Target, a DUF6894 domain-containing protein from Microvirga: MRCYFHLVNSHEEILDDQGIEVSDLEDAKAQALVAIEDLREEAIEVGASWHGWRLDIVGPSGRVLLSIPLDPTVH

Starting antibody Fv: VH: QVQLVQSGAEVKKPGASVKVSCKASGYPFTYYYIHWVRQAPGQGLEWMGYIDPGNGETKYNEKFKGKATMTSDTSASTAYMELSSLRSDDTAVYYCARTSPQPFLLRPYWGQGTTVTVSS VL: DIVMTQSPSTLSASVGDRVTITCKASQSISSRLAWYQQKPGKAPKLLISDASSLRSGVPSRFSGSGSGTEFTLTISSLQPDDFATYFCQQLLSRLMTFGQGTKLEIK

Backbone model:
Amino acid sequence: MRCYFHLVNSHEEILDDQGIEVSDLEDAKAQALVAIEDLREEAIEVGASWHGWRLDIVGPSGRVLLSIPLDPTVH
Amino acid sequence: QVQLVQSGAEVKKPGASVKVSCKASGYPFTYYYIHWVRQAPGQGLEWMGYIDPGNGETKYNEKFKGKATMTSDTSASTAYMELSSLRSDDTAVYYCARTSPQPFLLRPYWGQGTTVTVSS
Amino acid sequence: DIVMTQSPSTLSASVGDRVTITCKASQSISSRLAWYQQKPGKAPKLLISDASSLRSGVPSRFSGSGSGTEFTLTISSLQPDDFATYFCQQLLSRLMTFGQGTKLEIK
Repeated sequence: MRCYFHLVNSHEEILDDQGIEVSDLEDAKAQALVAIEDLREEAIEVGASWHGWRLDIVGPSGRVLLSIPLDPTVH
Repeated sequence: QVQLVQSGAEVKKPGASVKVSCKASGYPFTYYYIHWVRQAPGQGLEWMGYIDPGNGETKYNEKFKGKATMTSDTSASTAYMELSSLRSDDTAVYYCARTSPQPFLLRPYWGQGTTVTVSS
Repeated sequence: DIVMTQSPSTLSASVGDRVTITCKASQSISSRLAWYQQKPGKAPKLLISDASSLRSGVPSRFSGSGSGTEFTLTISSLQPDDFATYFCQQLLSRLMTFGQGTKLEIK
């Protein structure tokens, strides 16, 4: 199935308009967790924070299948 | 830490072929694209294409279709680019670069470059 | 396809000068742009990601601005180490698309 990986917060979004072909939601989640680790390292590099941001895994129907916060201290 | 270590410089005659390697370390090789980028002497950076090592799929810049062949060996964490029918204007530095397939992580990590010289 | 157009192609300046390099995209790329410095015989070095995010270890005299289709790299007071070639790159699509480069030369 094709999944789209959107990076979003309350004010803005970075949309994935191409998507990635994955075997199932667990495969999509595994790819998302690799990407989130890279994003956390990026934030350290530039002295930034992903507070309030999340990664949304979106299915072919346009529904959010999973939403993963980037900041592990999410309240 | 992410590292891309490329094979050494090559000197070739016109009509020959060359295969450049790019050995990756420090990350899960099959989750990231490997791109190839050419830079002729005194010129800008020219994207040649990428390979997805996870499934072997490739995308080529139209200019390099039939000229370049990109492959990978996942057991060696190594990507390859072969150039065929070399001409003097193929003289350039060839870089490999890693990007995430995720659109928000498209910034590359670069190899050191491989100089290919084609002289008659 | 996204086309990146960079200006000027060559820029002559003196130590201490303020310089500005412009990069234009053929379509909106929001803030999805990187700036690189390249010295002869070396791979490009990332200076700025996402139009304005300065990378660790890059001097604060470097800054980036812009969004949409027009972006600038500014060096507020040139140092001898800054004479190099500078490239922009779009970070929106999975293709790598570069500006043609700006060679910054000592006057």

The site had a hydrophobic centre, formed by target strand residues Phe5, Leu7, Ile14, Ile20 and Leu55 and helical residues Val34, Ala35 and Leu39. The target's Asp38, Glu42 and Glu45 made the helical side acidic, while a loop presented Asp16 and Gln18. CDR-H3 covered the centre, flanked by CDR-H1 and the light chain.

Numbering is sequential along each chain. The structures and binding outcomes were all predicted, with no affinity measurements behind them. Each trial modified the best design so far, called the template.

## Trial 1

Isoleucine went in place of both heavy-chain Phe104, which contacted target Leu7, Ile14, Leu39 and Leu55, and light-chain Arg55, which formed salt bridges with target Glu42 and Glu45. Predicted binding was reduced. Ile104 fell short of target Leu55, and light-chain Ile55 could not pair with the glutamates. Either loss may have mattered.

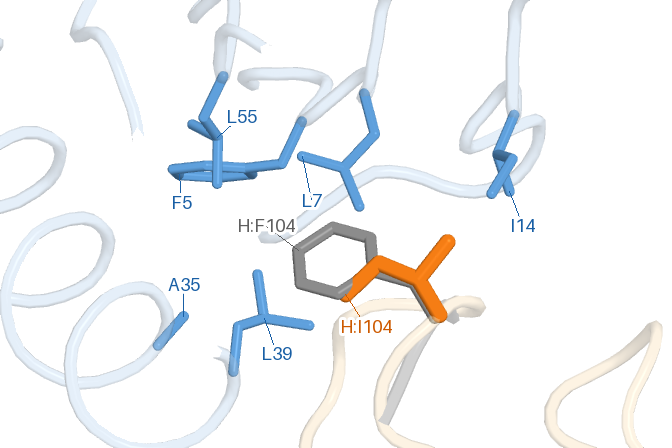
Isoleucine (orange) in place of heavy-chain Phe104 (gray), with target residues in blue, including Leu7, Ile14, Leu39 and Leu55. Each close-up shows one of several predicted models, with close polar atoms joined by dashes; the discussion ignores those that don't recur across predictions.

## Trial 2

Lysine was put in place of heavy-chain Arg107, salt-bridged to target Glu42, and isoleucine in place of light-chain Leu92, which had no consistent target partner. The pair ranked better and became the template. Lysine kept the bridge and Ile92 remained unengaged, so the contacts did not explain the gain.

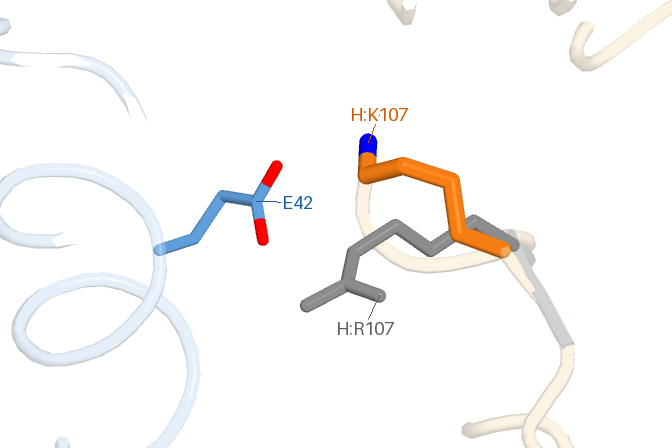
Lysine in place of heavy-chain Arg107, beside target Glu42.

## Trial 3

Tyrosine was tried in place of heavy-chain Phe104, which lay against target Leu7, Ile14 and Leu39. This was predicted to strengthen binding and was carried forward. Tyr104 kept those contacts and hydrogen-bonded to the backbone of target Phe5, so its hydroxyl probably satisfied a polar group within a greasy patch. The heavy-chain Tyr31 backbone also gained a hydrogen bond to target Gln31.

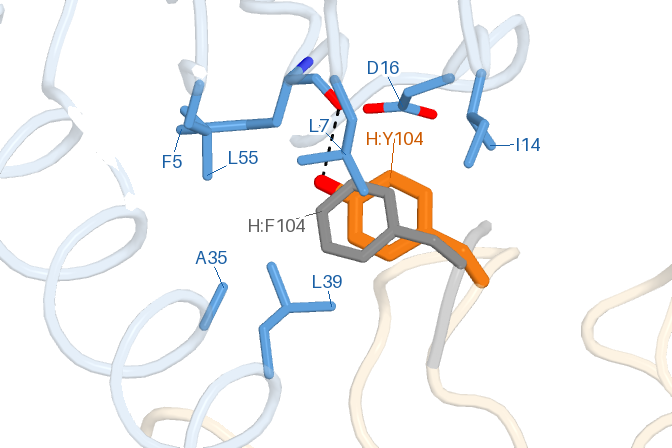
Tyrosine in place of heavy-chain Phe104, among target Phe5, Leu7, Ile14 and Leu39.

## Trial 4

Histidine went in place of heavy-chain Tyr32, which touched target Val34 and hydrogen-bonded to Asp38, and arginine in place of heavy-chain Lys107, the partner of target Glu42. Predicted binding was essentially unchanged, and the template stayed. His32 lost the Val34 contact, but both the hydrogen bond and the salt bridge survived, which may have sufficed.

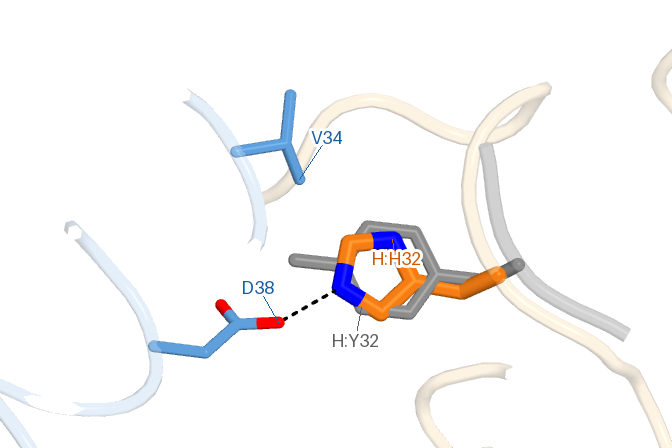
Histidine in place of heavy-chain Tyr32, near target Val34 and Asp38.

## Trial 5

Leucine in place of heavy-chain Gln102, which touched target Phe5 and Ala35, came with phenylalanine in place of heavy-chain Tyr104, which bonded to the Phe5 backbone. The combination was predicted to be tolerated but was not adopted. The hydrogen bond disappeared, while Leu102 met target Phe5 and Ile20, and Phe104 reached target Leu55. New hydrophobic contact may have offset the missing hydroxyl.

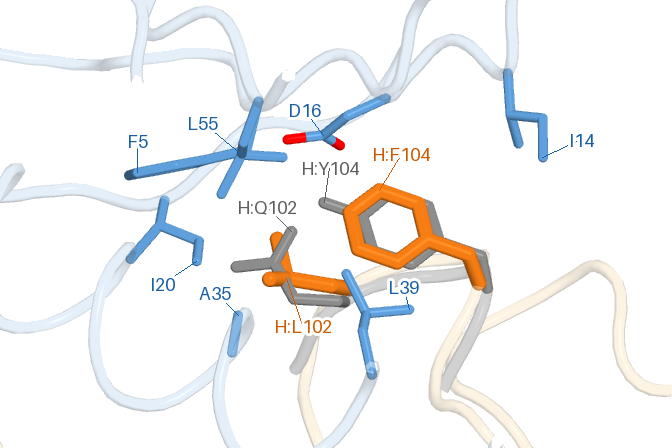
Leucine and phenylalanine in place of heavy-chain Gln102 and Tyr104, with target Phe5, Ile20 and Leu55.

## Trial 6

Tryptophan was put in place of heavy-chain Tyr32, the neighbour of target Val34 and Asp38. The variant was expected to be a much weaker binder. Trp32 touched both residues but made no hydrogen bond to Asp38, suggesting that a bulkier ring covered the carboxylate without satisfying it.

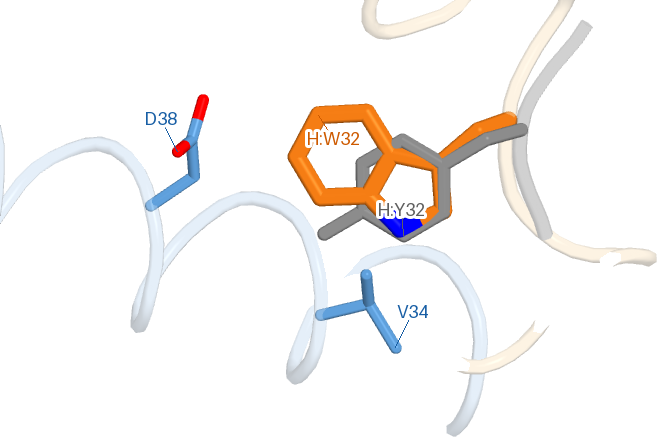
Tryptophan in place of heavy-chain Tyr32, beside target Val34 and Asp38.

## Trial 7

Lysine went in place of heavy-chain Pro103, which rested against target Asp16. The substitution was predicted to weaken binding. Lys103 traded that contact for a salt bridge with target Asp17, which perhaps could not make up for proline's fit and its restraint on the loop.

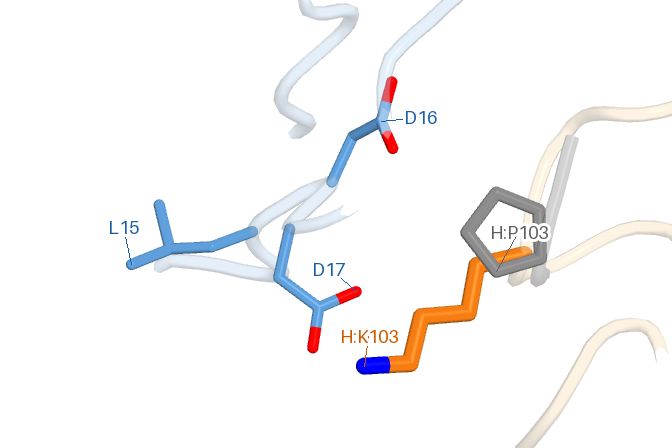
Lysine in place of heavy-chain Pro103, near target Leu15, Asp16 and Asp17.

## Trial 8

This trial put tyrosine in place of heavy-chain Leu105, seated against target Ala35, Asp38 and Leu39, and isoleucine in place of light-chain Arg55, paired with target Glu42 and Glu45. It ranked far worse. Tyr105 left leucine's seat for target Glu42, possibly being too large for it, and both Arg55 bridges vanished. The two effects could not be separated.

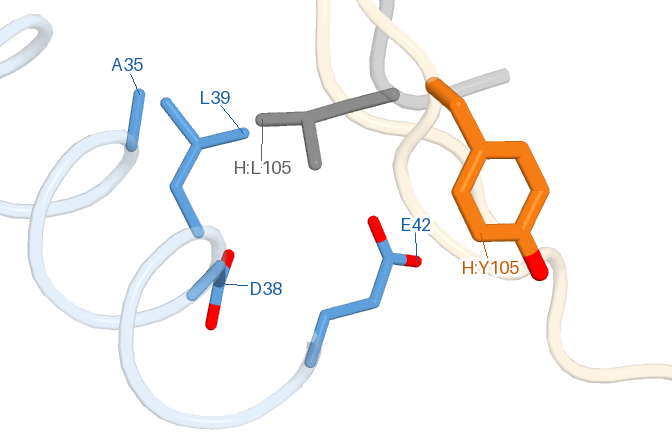
Tyrosine in place of heavy-chain Leu105, with target Ala35, Asp38, Leu39 and Glu42.

## Trial 9

Arginine in place of heavy-chain Lys107, which bridged to target Glu42, was now tried alone. It ranked about the same, and the template kept lysine. Arginine made the same bridge, so either cation seemed to serve, casting doubt on lysine as the sole source of the gain in trial 2.

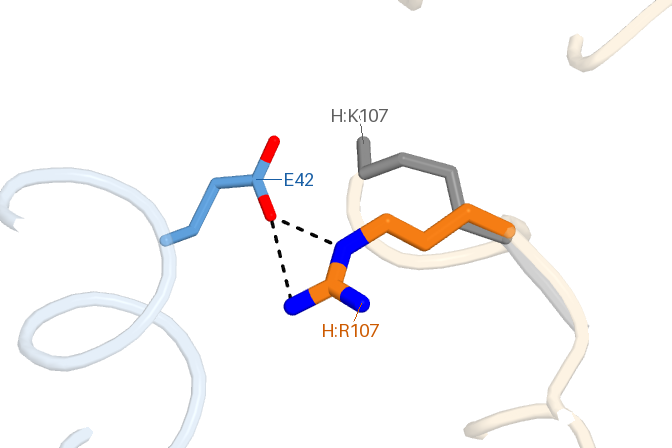
Arginine in place of heavy-chain Lys107, beside target Glu42.

## Trial 10

Isoleucine went in place of heavy-chain Tyr104, which contacted target Phe5, Leu7, Ile14 and Leu39, and glutamate in place of light-chain Arg55, the partner of target Glu42 and Glu45. Together they were predicted to be severely damaging. The complex could not be modelled reliably, leaving no contacts to interpret. Loss of the ring and repulsion between glutamates were both plausible causes.

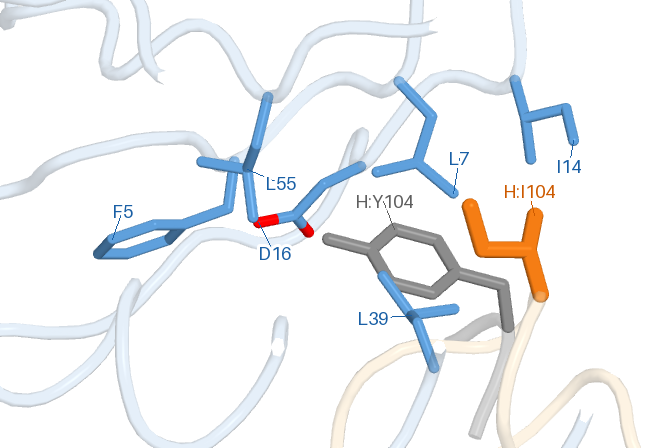
Isoleucine in place of heavy-chain Tyr104, overlaid on the template's pose, with target Phe5, Leu7, Ile14 and Leu39.

## Trial 11

Serine was tried in place of heavy-chain Pro101, which leaned on target Ile20. Predicted binding was reduced. Ser101 only grazed target Ile20 and Gln31; a small polar residue probably offered less hydrophobic contact and left the loop looser.

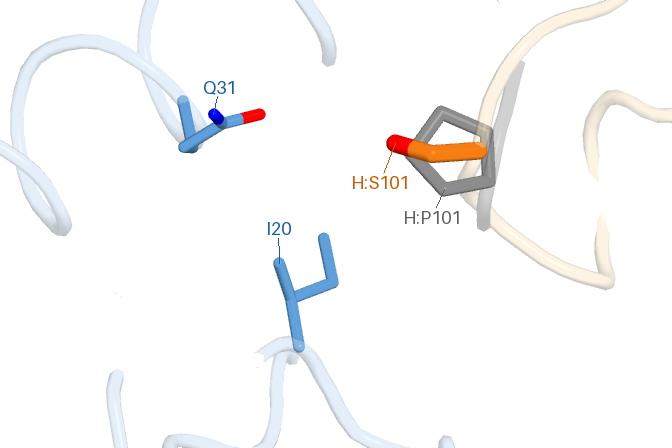
Serine in place of heavy-chain Pro101, near target Ile20 and Gln31.

## Trial 12

Serine in place of heavy-chain Tyr31, which covered target Ala30, Gln31 and Val34, accompanied valine in place of light-chain Ser93, which brushed target Gln18. The design ranked worse. Ser31 retained the backbone hydrogen bond to Gln31 but otherwise touched only Val34, while Val93 remained marginal. Reduced coverage of the helix seemed the likelier cause, though it was not isolated.

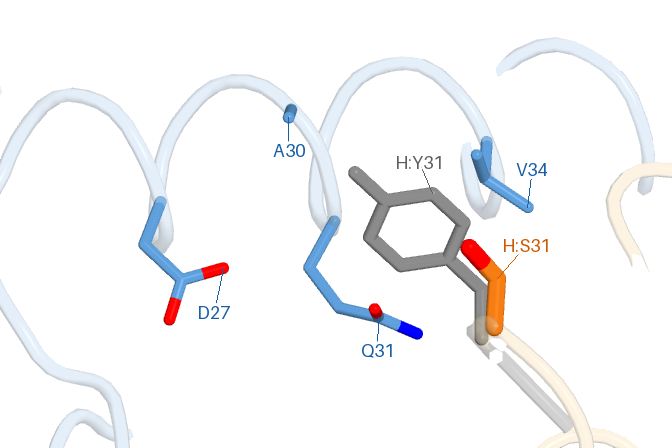
Serine in place of heavy-chain Tyr31, with target Ala30, Gln31 and Val34.

## Trial 13

Phenylalanine went in place of heavy-chain Tyr104, bonded to the target Phe5 backbone, and serine in place of heavy-chain Leu105, which met target Ala35, Asp38 and Leu39. Predicted binding was sharply reduced. Phe104 lost the hydrogen bond and exchanged target Ile14 for Ala35, and Ser105 scarcely reached Asp38. Since phenylalanine had been tolerated in trial 5, albeit alongside another substitution, suspicion fell mainly on the missing leucine.

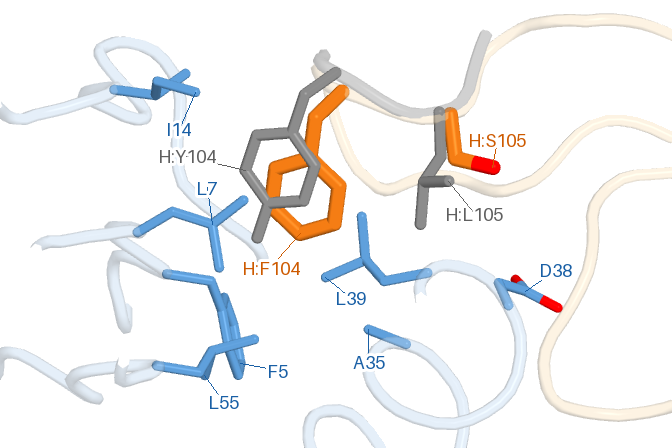
Phenylalanine and serine in place of heavy-chain Tyr104 and Leu105, with target Phe5, Ala35, Asp38 and Leu39.

## Trial 14

Glycine was put in place of light-chain Ser93, which made glancing contact with target Gln18. It was predicted to be tolerated, without displacing the template. Gly93 was equally peripheral. Heavy-chain Lys107 lost its bridge to target Glu42, hinting that this pairing was dispensable.

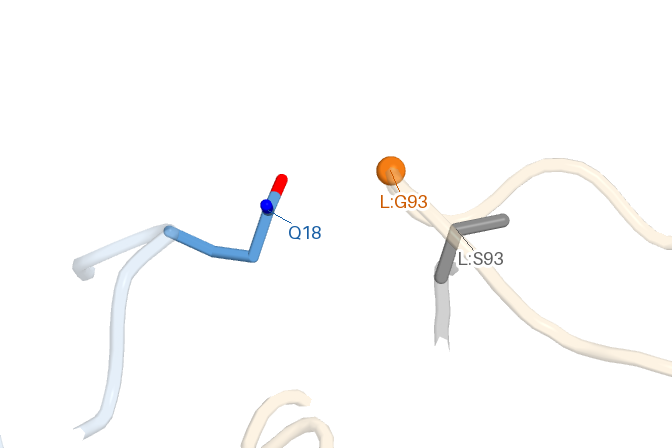
Glycine in place of light-chain Ser93, near target Gln18.

## Trial 15

Histidine was tried alone in place of heavy-chain Tyr32, which contacted target Val34 and Asp38. Predicted binding was about the same, and tyrosine stayed. His32 again gave up Val34 but kept the Asp38 hydrogen bond. Set beside the tryptophan result, this suggested that the bond mattered more than ring surface.

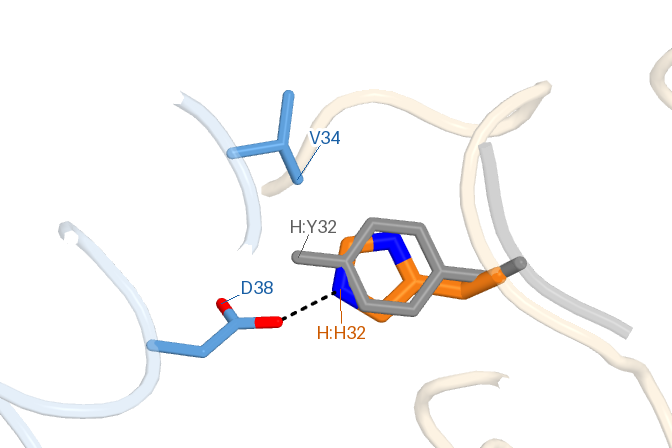
Histidine in place of heavy-chain Tyr32, with target Val34 and Asp38.

## Trial 16

Arginine went in place of heavy-chain Gln102, which touched target Phe5 and Ala35, and asparagine in place of light-chain Ser93, on the fringe of target Gln18. The pair was predicted to be advantageous and became the template. Arg102 kept only the Phe5 contact, with no salt bridge, while Asn93 settled against Gln18. Heavy-chain Lys107 switched from target Glu42 to Glu45, and light-chain Arg55 and Ser56 gained, respectively, contact with target Val46 and a backbone hydrogen bond with Glu45. Either substitution, or these wider shifts, could have contributed.

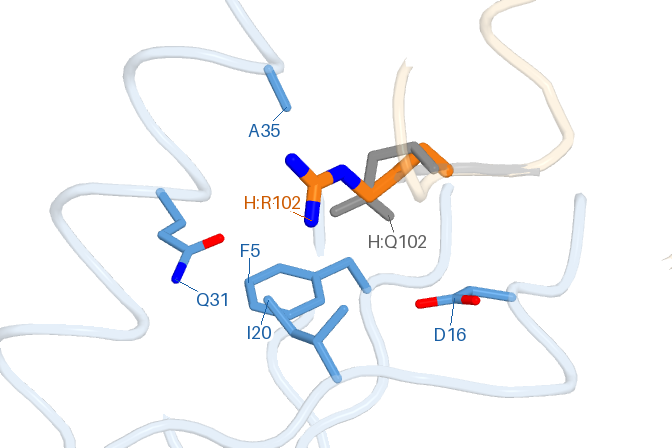
Arginine in place of heavy-chain Gln102, among target Phe5, Asp16, Ile20 and Ala35.

## Trial 17

Phenylalanine in place of heavy-chain Arg102, which touched target Phe5, came with lysine in place of light-chain Arg94, which contacted target Gln18, bonded to the Gly19 backbone and lay near the like-charged Arg2. The variant ranked about level and was not kept. Phe102 spread across target Phe5, Ile20, Gln31 and Ala35, whereas Lys94 lost the hydrogen bond and only skimmed Gln18. Gains and losses may have cancelled.

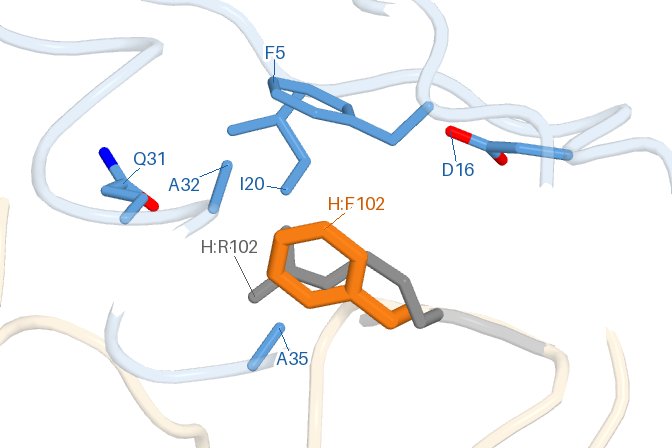
Phenylalanine in place of heavy-chain Arg102, among target Phe5, Ile20, Gln31 and Ala35.

## Trial 18

Asparagine went in place of heavy-chain Pro101, which lay on target Ile20, and serine in place of light-chain Arg94, which engaged target Gln18 and Gly19. The result was expected to be a weaker binder. Asn101 still touched Ile20, but Ser94 made no lasting contact. Lost reach at 94 or lost rigidity at 101 could have been responsible.

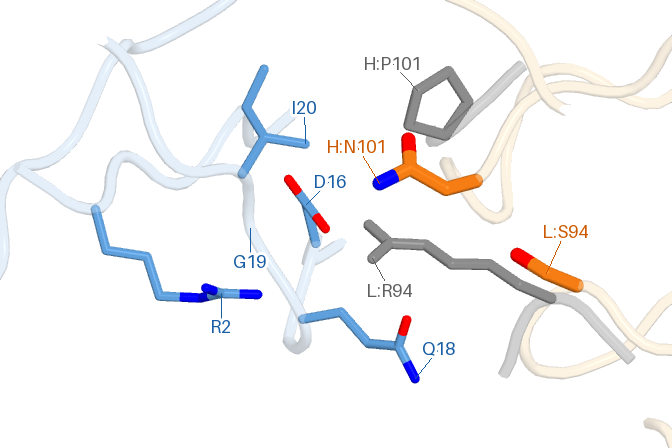
Asparagine in place of heavy-chain Pro101 and serine in place of light-chain Arg94, with target Gln18, Gly19 and Ile20.

## The final design

The best design came from trial 16: VH: QVQLVQSGAEVKKPGASVKVSCKASGYPFTYYYIHWVRQAPGQGLEWMGYIDPGNGETKYNEKFKGKATMTSDTSASTAYMELSSLRSDDTAVYYCARTSPRPYLLKPYWGQGTTVTVSS VL: DIVMTQSPSTLSASVGDRVTITCKASQSISSRLAWYQQKPGKAPKLLISDASSLRSGVPSRFSGSGSGTEFTLTISSLQPDDFATYFCQQLINRLMTFGQGTKLEIK

It carried heavy-chain Arg102, Tyr104 and Lys107 with light-chain Ile92 and Asn93. It ranked far better than the start, and its interface was predicted with confidence.

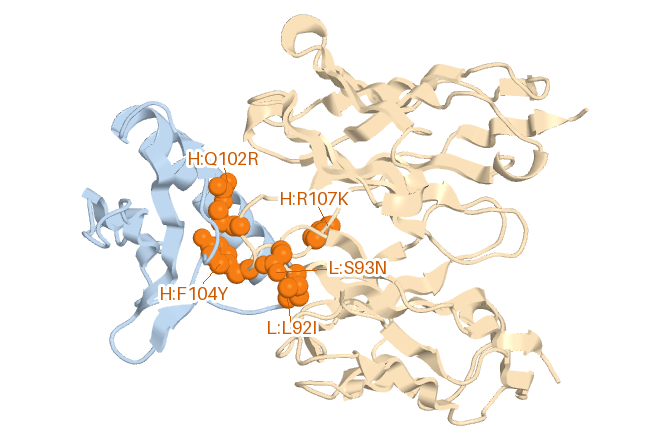
The final complex, with the target pale blue, the binder pale orange and side chains that differ from the start as orange spheres.

The predictions favored an interface built around CDR-H3. Heavy-chain 104 did best with an aromatic ring against target Leu7, Ile14 and Leu39, particularly tyrosine bonding to the Phe5 backbone, the only gain traced to a single substitution. Around it they favored leucine at 105 against the target helix and prolines at 101 and 103. Heavy-chain 102 accepted varied side chains that reached target Phe5.

At the rim, they favored tyrosine at heavy-chain 31, and tyrosine or histidine at 32 to hydrogen-bond with target Asp38. Target Glu42 and Glu45 were best met by arginine at light-chain 55 and either lysine or arginine at heavy-chain 107, while a long basic residue at light-chain 94 suited the target's Gln18 loop.

The predictions argued against tryptophan at heavy-chain 32, serine at 101 and lysine at 103. Less certainly, since these came in pairs, they disfavored serine at heavy-chain 31, isoleucine at 104, serine or tyrosine at 105, serine at light-chain 94, and removing or reversing the charge at light-chain 55.